Scientist: The surface this antibody Fv covers on its target, a DsrE family protein, spans strands, loops and helices, with charged side chains around a small nonpolar patch.

The target sequence is: MNAVFHLSSGDVSDWRHALANVRNLLDDDTAETDDVVLLANGDAVHLFVEGSPLSRAVRSLDGDVRCLGCRNSLSGRDIPHSKLLSNVDTVPAGVGELTRLQHDGYAYLKVP

The starting Fv is: VH: EVTLKESGPALVKPTQTLTLTCTFSGFSHKRKYLNVGWIRQPPGKALEWLANINFFDIIYYNPSLKNRLTISKDTSKNQVVLTMTNMDPVDTATYYCARIMSDAYRVWGQGTMVTVSS VL: DIQMTQSPSSLSASVGDRVTITCLASEDLRRNVAWYQQKPGKAPKLLIYANQTYSSGVPSRFSGSGSGTDYTLTISSLQPEDFATYYCQQYKGGPLTFGGGTKVEIK

Folding the sequences together gives this model.
């Protein structure tokens, strides 16, 4: 099964909760997941930037989770791509990717 | 950061069997989703896919080479091994292992040059 | 097998030029296309997958476009570090296949 976690909050407590839920799905023996996506748009793009308080937790997802940042959200906040963590990919519009993933049969999980 | 490194002989004689090893380092999480492929590139030529092995040990071979290829994993050693039988001078190439994410090759080893000659 | 026809095979360009590289597939890829950059003596580097998902560290001047059988990599303003060989790759099905490559050379 495939899942996309959608994070748009700028609050670090919401980021911790979201990462815990991602980890719980990866560790759930009752669920077999193939592709797990964590997509950030809005203020949540700050989770994926160098210096984020949870940068180590995000880097630990490398190989297990596709971390996607919304380019429109990054541009709107003047965040250069060079500031993104090394395991973060980007898409032109976060909502466009969410729509495409759901059409491809991904389970959509808004977090929080 | 996950890194990969290919190892194996630089020189192989025709008809011999090539064994290449891809060794992983930098994993900080469970190796639950370890997906690896092998790609080769003859000097000055395009990339050619050889084989993939996924997390569930499901293997896909290039059909034109499948009778010559064997791929396996040793998770205790963080290694994926490719064996290619009956080597020929046309198999002279740089051989890469790469980590698969969404069926694209996200992280590549530096490559190992294998020359096949008598 | 899905054939990937990449064009041009080479091109010469100056810093600041807009560069367009095209891959034509023998069947609809449904956006299952990746683009790689390879510098001499180095392994390929993933730029784009799923047509418009950009790998970490890829500059904004690189873009993927297209649909169906026709896909394009565009470099909007070529920089000195962009002189390399570029490959498309399909992963829709069958044996995974690469385009023949496009060598982008300094004019």
């Amino acid at each position: 099964m495939n899942a996309v976690f959608h994070l748009s909050s700028g609050d670090v407590s919401d980021w911790r909760h979201a990462l815990a839920n991602v980890r719980n799905l990866l560790d759930d023996d009752t669920a077999e997941t193939d592709d797990v996506v964590l997509l950030a748009n809005g203020d949540a793009v700050h989770l994926f930037v160098e210096g984020s308080p949870l940068s180590r937790a995000v880097r630990s997802l490398d190989g297990d989770v596709r971390c996607l940042g919304c380019r429109n959200s990054l541009s709107g906040r003047d965040i250069p791509h060079s500031k993104l963590l090394s395991n973060v990919d980007t898409v032109p519009a976060g909502v466009g990717e969410l729509t495409r993933l759901q059409h491809d049969g991904y389970a959509y999980l808004k977090v929080p | 950061e996950v890194t990969l490194k290919e190892s194996g002989p630089a020189l192989v004689k025709p008809t011999q069997t090539l064994t290449l090893t891809c060794t992983f380092s930098g994993f900080s999480h469970k190796r639950k989703y370890l997906n690896v492929g092998w790609i080769r590139q003859p000097p000055g030529k395009a990339l050619e896919w050889l084989a993939n092995i996924n997390f569930f040990d499901i293997i896909y071979y290039n059909p034109s080479l499948k009778n010559r290829l064997t791929i396996s994993k040793d998770t205790s050693k963080n290694q994926v091994v490719l064996t290619m039988t009956n080597m020929d001078p046309v198999d002279t190439a740089t051989y890469y292992c790469a980590r698969i994410m969404s069926d694209a090759y996200r992280v590549w080893g530096q490559g190992t040059m294998v020359t096949v000659s008598s | 097998d899905i054939q990937m026809t990449q064009s041009p095979s080479s091109l010469s360009a100056s810093v600041g030029d807009r560069v367009t590289i095209t891959c034509l597939a023998s069947e609809d890829l449904r956006r299952n296309v990746a683009w790689y950059q390879q510098k001499p003596g180095k392994a390929p580097k993933l730029l784009i997958y799923a047509n418009q998902t950009y790998s970490s560290g890829v500059p904004s001047r690189f873009s993927g476009s297209g649909s169906g059988t026709d896909y394009t990599l565009t470099i909007s303003s070529l920089q000195p570090e962009d002189f390399a060989t570029y490959y498309c790759q399909q992963y829709k099905g069958g044996p995974l296949t690469f385009g023949g490559g496009t060598k982008v050379e300094i004019k």

Numbering is sequential along each chain, with binder residues marked VH or VL. How do the two proteins meet?

Colleague: Every structure and outcome here is a computed prediction, with no measurement behind it. VH faces target D27, D62, D64 and R66, and reaches D89. VL CDR-L2 runs along target L85 to P92, pairing backbone to backbone with T90. Each variant is made from and compared with the working design, the best so far.

Scientist: Should I expect VH H29→N and R99→K, with VL Y49→H and Q52→M, to leave binding intact or change it?

Colleague: Change it, much for the worse, by prediction. The original VH residues engage target D62, G63 and D64, and the VL pair meets target R66, D89 and P92. The variant has no reliable placement, and no single substitution can be blamed.

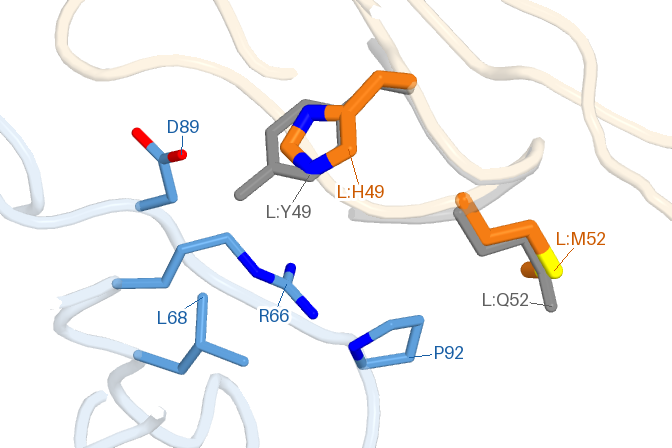
VL Y49→H and Q52→M are shown near target R66, D89 and P92, with old side chains gray, new ones orange and target residues blue. In every panel, a dashed line is a polar contact in that particular model; some don't hold up in repeat predictions, and the text doesn't count them.

Scientist: Before I put VL R31→Y on the order sheet, does it hurt binding?

Colleague: Yes, predicted binding suffers. This CDR-L1 arginine rests against target R100, so removing its like charge might seem helpful. But the variant's position is uncertain, and the contacts don't explain the loss.

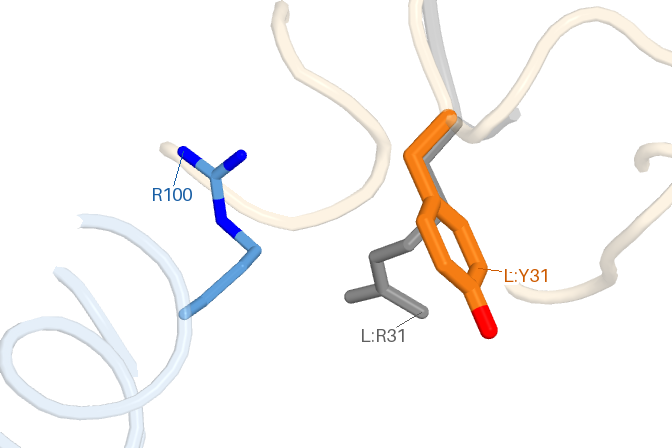
VL R31→Y is shown beside target R100.

Scientist: Does VL Y49→L strengthen or weaken the complex?

Colleague: It greatly weakens the modelled complex. This framework tyrosine lies against target R66 and D89 and hydrogen-bonds to both. No dependable arrangement emerges for leucine, but the missing ring and hydroxyl are plausible causes.

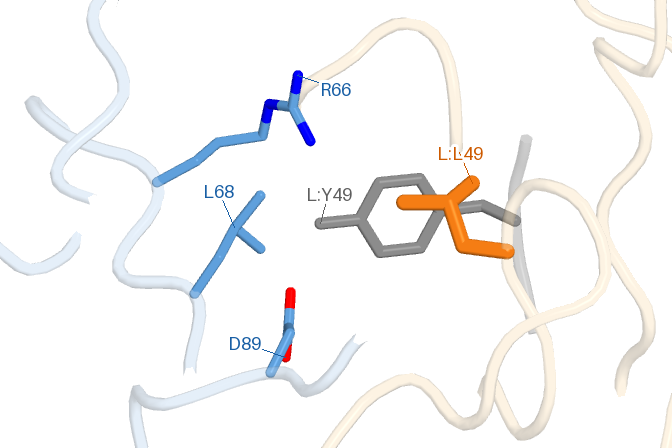
VL Y49→L is overlaid on the earlier pose, near target R66, L68 and D89.

Scientist: Would the Fv bind better or worse after VH F55→L?

Colleague: Better, by prediction, and this becomes the working design. The CDR-H2 phenylalanine has no steady partner, whereas leucine settles against target D34. VH F56 now does too, although VH Y33 leaves target D64. A smaller side chain may let the loop sit closer.

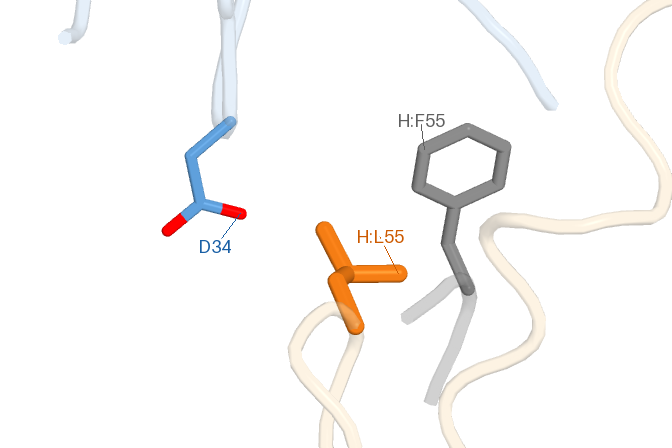
VH F55→L is shown beside target D34.

Scientist: Should I expect VH F56→W and R106→K, with VL R31→E and S55→G, to change binding?

Colleague: Yes, expect it to be far worse. Beforehand, VH F56 meets target D34, VH R106 salt-bridges target D89, VL S55 grazes that same aspartate, and VL R31 adjoins target R100. Glutamate looks complementary to R100, but the variant can't be placed reliably, and the effects can't be separated.

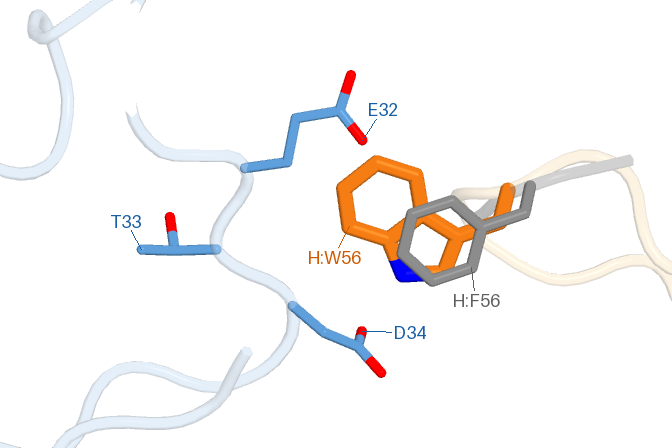
VH F56→W is overlaid on the earlier pose, near target E32, T33 and D34.

Scientist: Before I order VL Q52→T, does it hurt binding?

Colleague: Yes, predicted binding suffers badly. Threonine keeps this CDR-L2 position against target P92, while VH S28 and H29 even gain contacts with target S60 and D64, respectively. The contacts don't account for the drop.

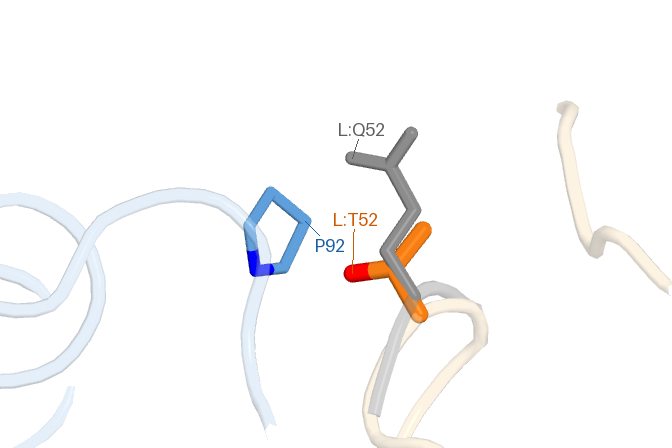
VL Q52→T is shown beside target P92.

Scientist: Does VH F56→K, with VL Y49→K, T53→I and S55→N, strengthen or weaken the complex?

Colleague: It weakens the computed complex severely. The replaced residues touch target D34, R66, D89 and V91, and where their successors sit is unclear. Losing VL Y49 may contribute, given the leucine result there.

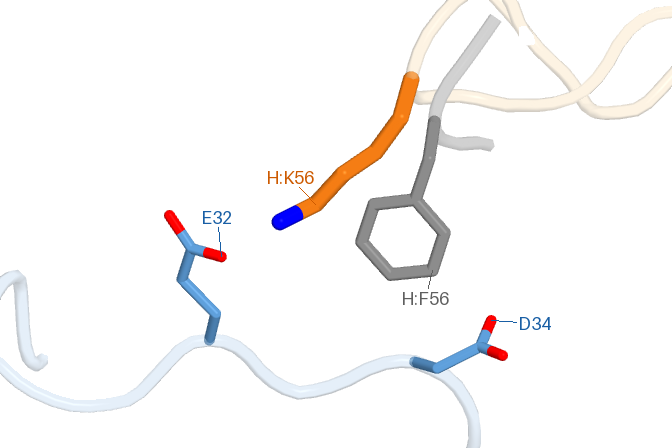
VH F56→K is overlaid on the earlier pose, near target E32 and D34.

Scientist: Would binding be better or worse after VL Y54→Q?

Colleague: Far worse, the prediction says. Glutamine preserves the backbone hydrogen bond to target T90 and the contact with R71, but loses P92. A new hydrogen bond from the VL Q52 backbone to target R71 doesn't compensate. The tyrosine probably matters because aromatic rings stack well against proline.

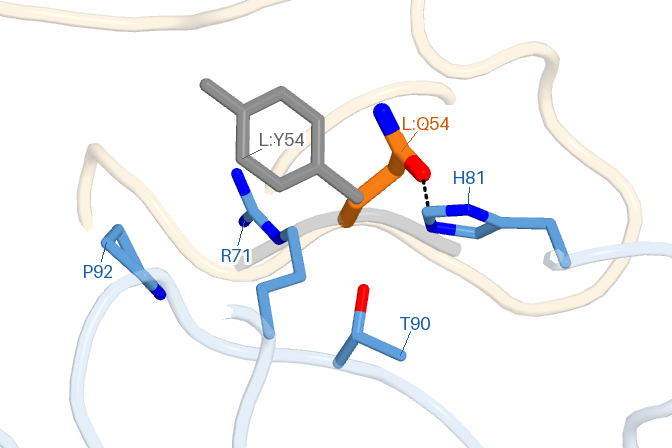
VL Y54→Q is shown among target R71, T90 and P92.

Scientist: Should VH L55→V and F56→E, with VL Q52→D and Y54→L, leave binding intact?

Colleague: No, modelled binding falls sharply. The VH pair originally covers target D34 and the VL pair target P92. No trustworthy placement emerges, though an acid near D34 and the loss of the VL Y54 ring are both suspects.

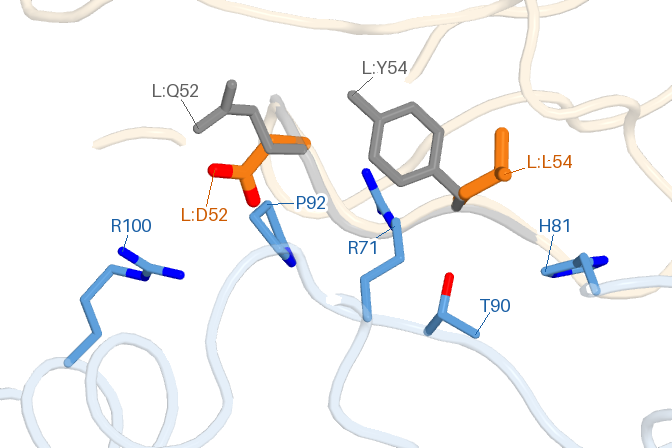
VL Y54→L and Q52→D are shown near target R71, T90, P92 and R100.

Scientist: Before VH R99→K goes on the order sheet alone, does it hurt?

Colleague: Yes, binding is expected to weaken. In the working design this CDR-H3 arginine lies against target G63 and hydrogen-bonds to its backbone. Lysine holds no lasting contact, though VH R31 gains a hydrogen bond to the target L26 backbone. Arginine's reach and branched tip seem to matter beyond its charge.

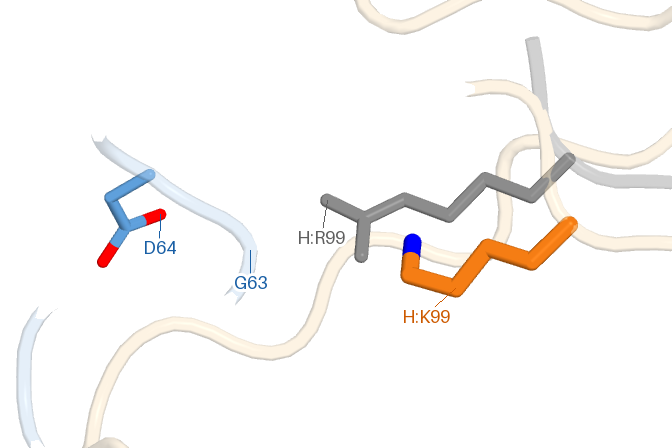
VH R99→K is shown near target G63 and D64.

Scientist: Does VH R106→H strengthen or weaken the complex?

Colleague: It weakens the predicted complex greatly. The CDR-H3 salt bridge to target D89 dwindles to a glancing touch, and a new contact between VH M101 and target G63 doesn't make up for it. Histidine is shorter and mostly uncharged, so it is probably a poor partner for that aspartate.

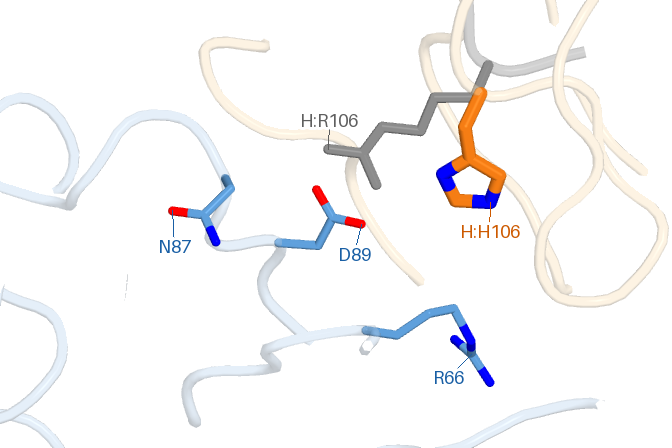
VH R106→H is shown near target R66, N87 and D89.

Scientist: Would the Fv bind better or worse after VH Y33→R?

Colleague: Better, as modelled, so it joins VH L55 in the working design. The CDR-H1 tyrosine has no stable contact by now, while arginine salt-bridges target D64 and hydrogen-bonds to the target T33 backbone. VH S28, H29 and R31 also gain contacts with target S60, D64 and L26, respectively. A long, positive side chain appears to suit these acidic loops.

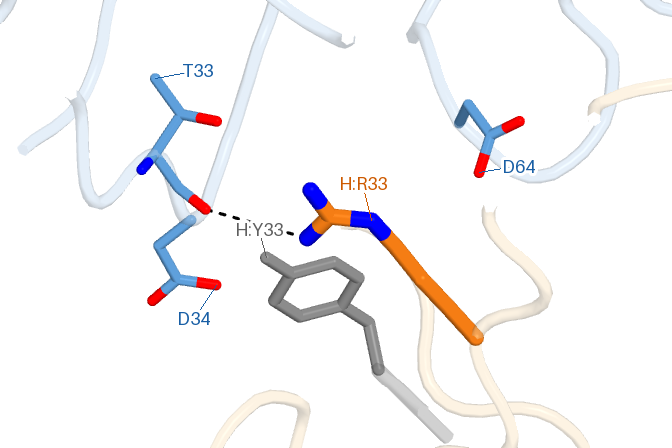
VH Y33→R is shown near target T33, D34 and D64.

Scientist: Should I expect VH H29→R, F56→E and R106→V, with VL Y54→L, to change binding?

Colleague: Yes, expect a large change for the worse. VH H29 engages target D27 and D64, but arginine only brushes S60. VH E56 trades packing against target E32 and D34 for a like charge beside D34, and VH V106 loses the bridge to target D89. VL L54 keeps its backbone bond but releases target R71 and P92, while VH S28 and VL S56 also shed contacts. Any of these could contribute.

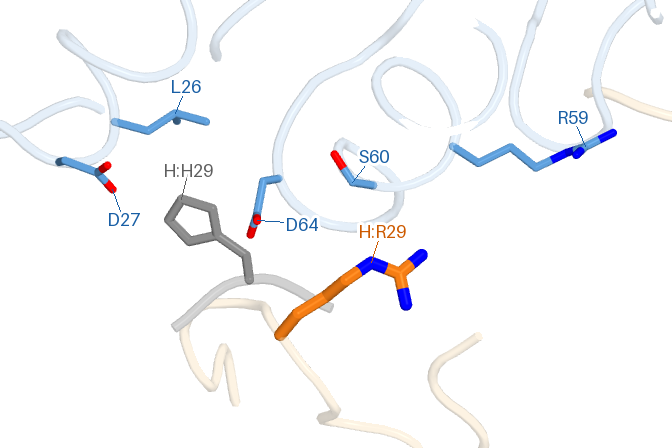
VH H29→R is shown near target D27, S60 and D64.

Scientist: Before I order VH F56→N and S102→L, with VL R31→Y and N32→K, do they hurt binding?

Colleague: No, they are predicted to help, and all four enter the working design. VH N56 swaps packing against target E32 and D34 for a hydrogen bond to D34. VH L102 gives up serine's hydrogen bond to target R66 but lies against both R66 and D35. VL Y31 stays on target R100 without the like charge and hydrogen-bonds to target D104, which the previously unengaged VL K32 just reaches. VH S28 loses its bond to target S60, and VH H29 its packing on target D64. No one substitution earns the credit, and since VL R31→Y alone fares worse, its effect seems to depend on context.

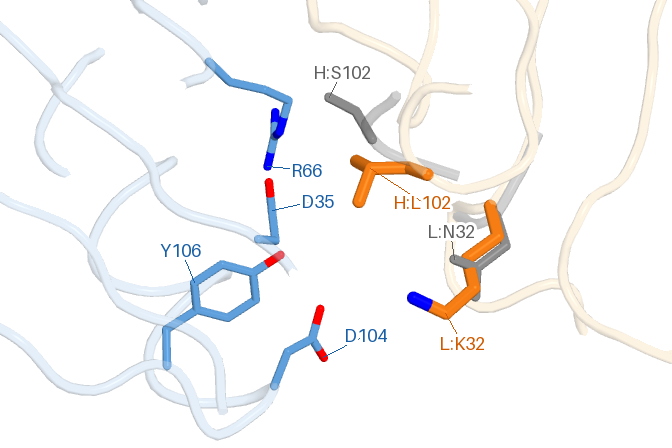
VH S102→L and VL N32→K are shown near target D35, R66 and D104.

Scientist: Does VH S28→N strengthen or weaken the complex?

Colleague: Neither, as computed, so the working design keeps serine. That CDR-H1 residue only skims target S60, and asparagine finds no regular partner. VH K30 gains a salt bridge to target D27, perhaps offsetting the loss of VH R99's bridge to target D62 and VL Y31's packing against target R100.

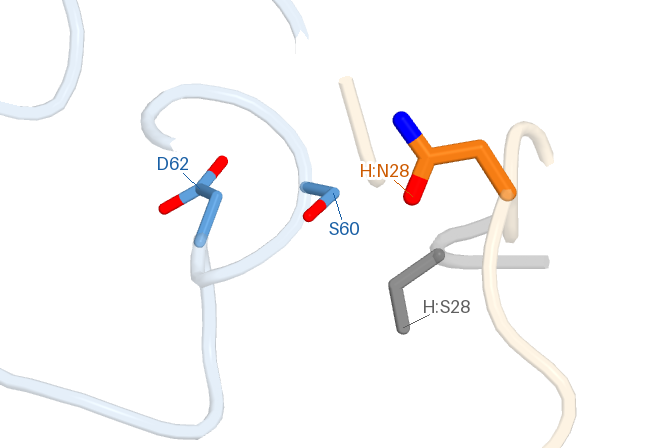
VH S28→N is shown near target S60 and D62.

Scientist: Would binding be better or worse after VH S28→T with VL T53→M, Y54→K and S55→R?

Colleague: Far worse, by prediction. VH T28 still skims target S60. VL M53 extends from target V91 to L68 and E97, and VL R55 turns a faint touch on target D89 into a salt bridge. But VL K54, while keeping its backbone bond, loses the ring's packing and puts positive charge beside target R71, a plausible cost. Target D62 also switches from VH R99 to VH R106, and VL Y31 leaves target R100, so the cause isn't isolated.

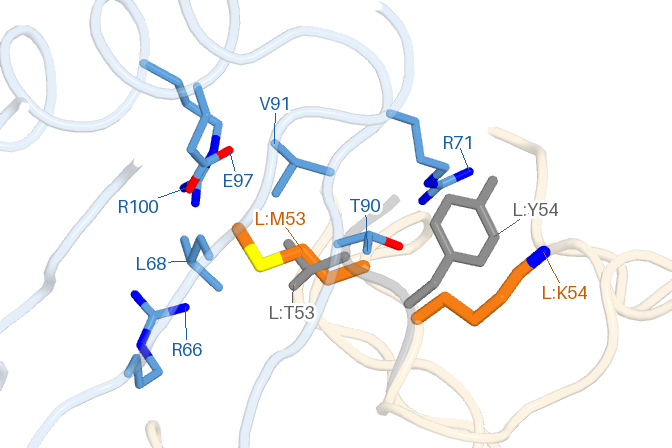
VL T53→M and Y54→K are shown among target L68, R71, V91 and E97.

Scientist: Should I expect VL S56→I to leave binding intact?

Colleague: No, expect weaker binding. This CDR-L2 serine hydrogen-bonds to the backbone of target L85, S86 and V88. Isoleucine rests against target L84 and S86 and keeps the backbone bond to D89, but has no hydroxyl. This target loop apparently prefers a small polar partner.

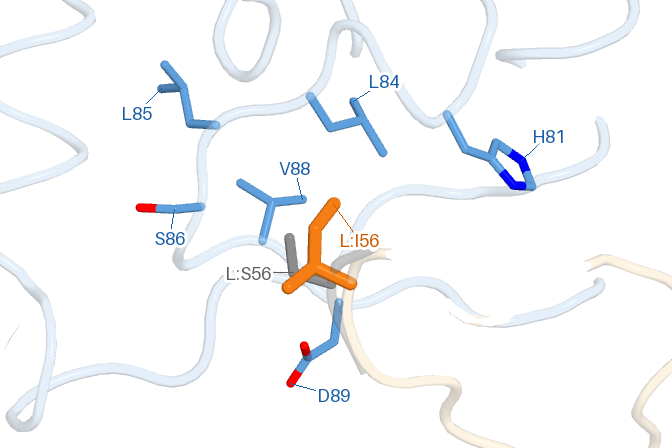
VL S56→I is shown near target L84, L85, S86, V88 and D89.

Scientist: Before I order VL T53→P, does it hurt binding?

Colleague: Yes, modelled binding suffers heavily. Threonine sits against target V91, and the proline variant has no settled placement. Proline may distort the backbone just where VL Y54 pairs with target T90.

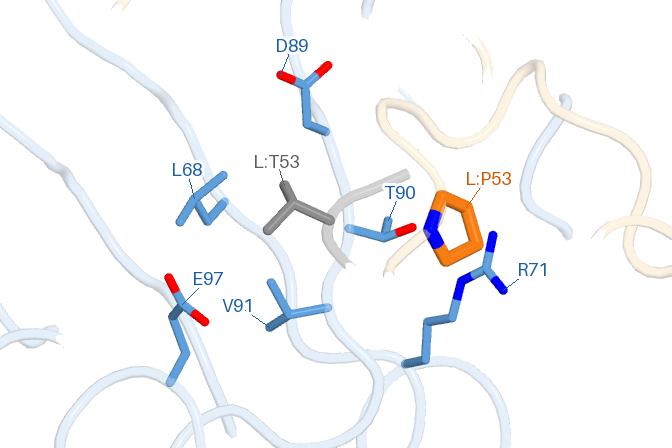
VL T53→P is overlaid on the earlier pose, near target L68, T90 and V91.

Scientist: Which design comes out best overall?

Colleague: The one carrying VH Y33→R, F55→L, F56→N and S102→L, with VL R31→Y and N32→K. It is predicted to bind far better than the start, with a confidently modelled interface.

Its sequence is: VH: EVTLKESGPALVKPTQTLTLTCTFSGFSHKRKRLNVGWIRQPPGKALEWLANINLNDIIYYNPSLKNRLTISKDTSKNQVVLTMTNMDPVDTATYYCARIMLDAYRVWGQGTMVTVSS VL: DIQMTQSPSSLSASVGDRVTITCLASEDLRYKVAWYQQKPGKAPKLLIYANQTYSSGVPSRFSGSGSGTDYTLTISSLQPEDFATYYCQQYKGGPLTFGGGTKVEIK

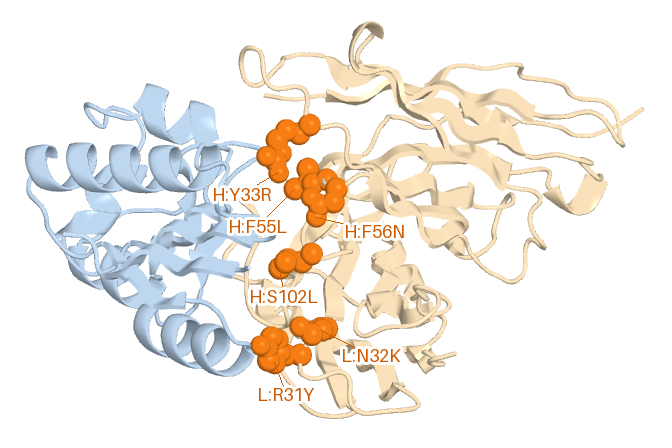
The final complex is shown with the target pale blue, the binder pale orange and side chains that differ from the start as orange spheres.

Scientist: So what does this target want from a binder?

Colleague: The predictions favor keeping the VL stretch that follows target L85 to P92. That means tyrosine at VL 49 against target R66 and D89, tyrosine at VL 54 over target R71 and P92, and serine at VL 56 for the loop backbone. They also favor retaining VL Q52, for unclear reasons, and avoiding proline at VL 53.

For target D64, D62 and D89, they favor arginines at VH 33, 99 and 106, respectively. Lysine at VH 99 and histidine at VH 106 are poor stand-ins. Near target D34 they prefer leucine to phenylalanine at VH 55, although its direct contact doesn't persist in the final model. VH N56 and L102 with VL Y31 and K32 are supported only as a set.

More tentatively, they argue against an acid beside target D34 or a positive charge beside target R71, and extra contacts alone are no promise of better predicted binding.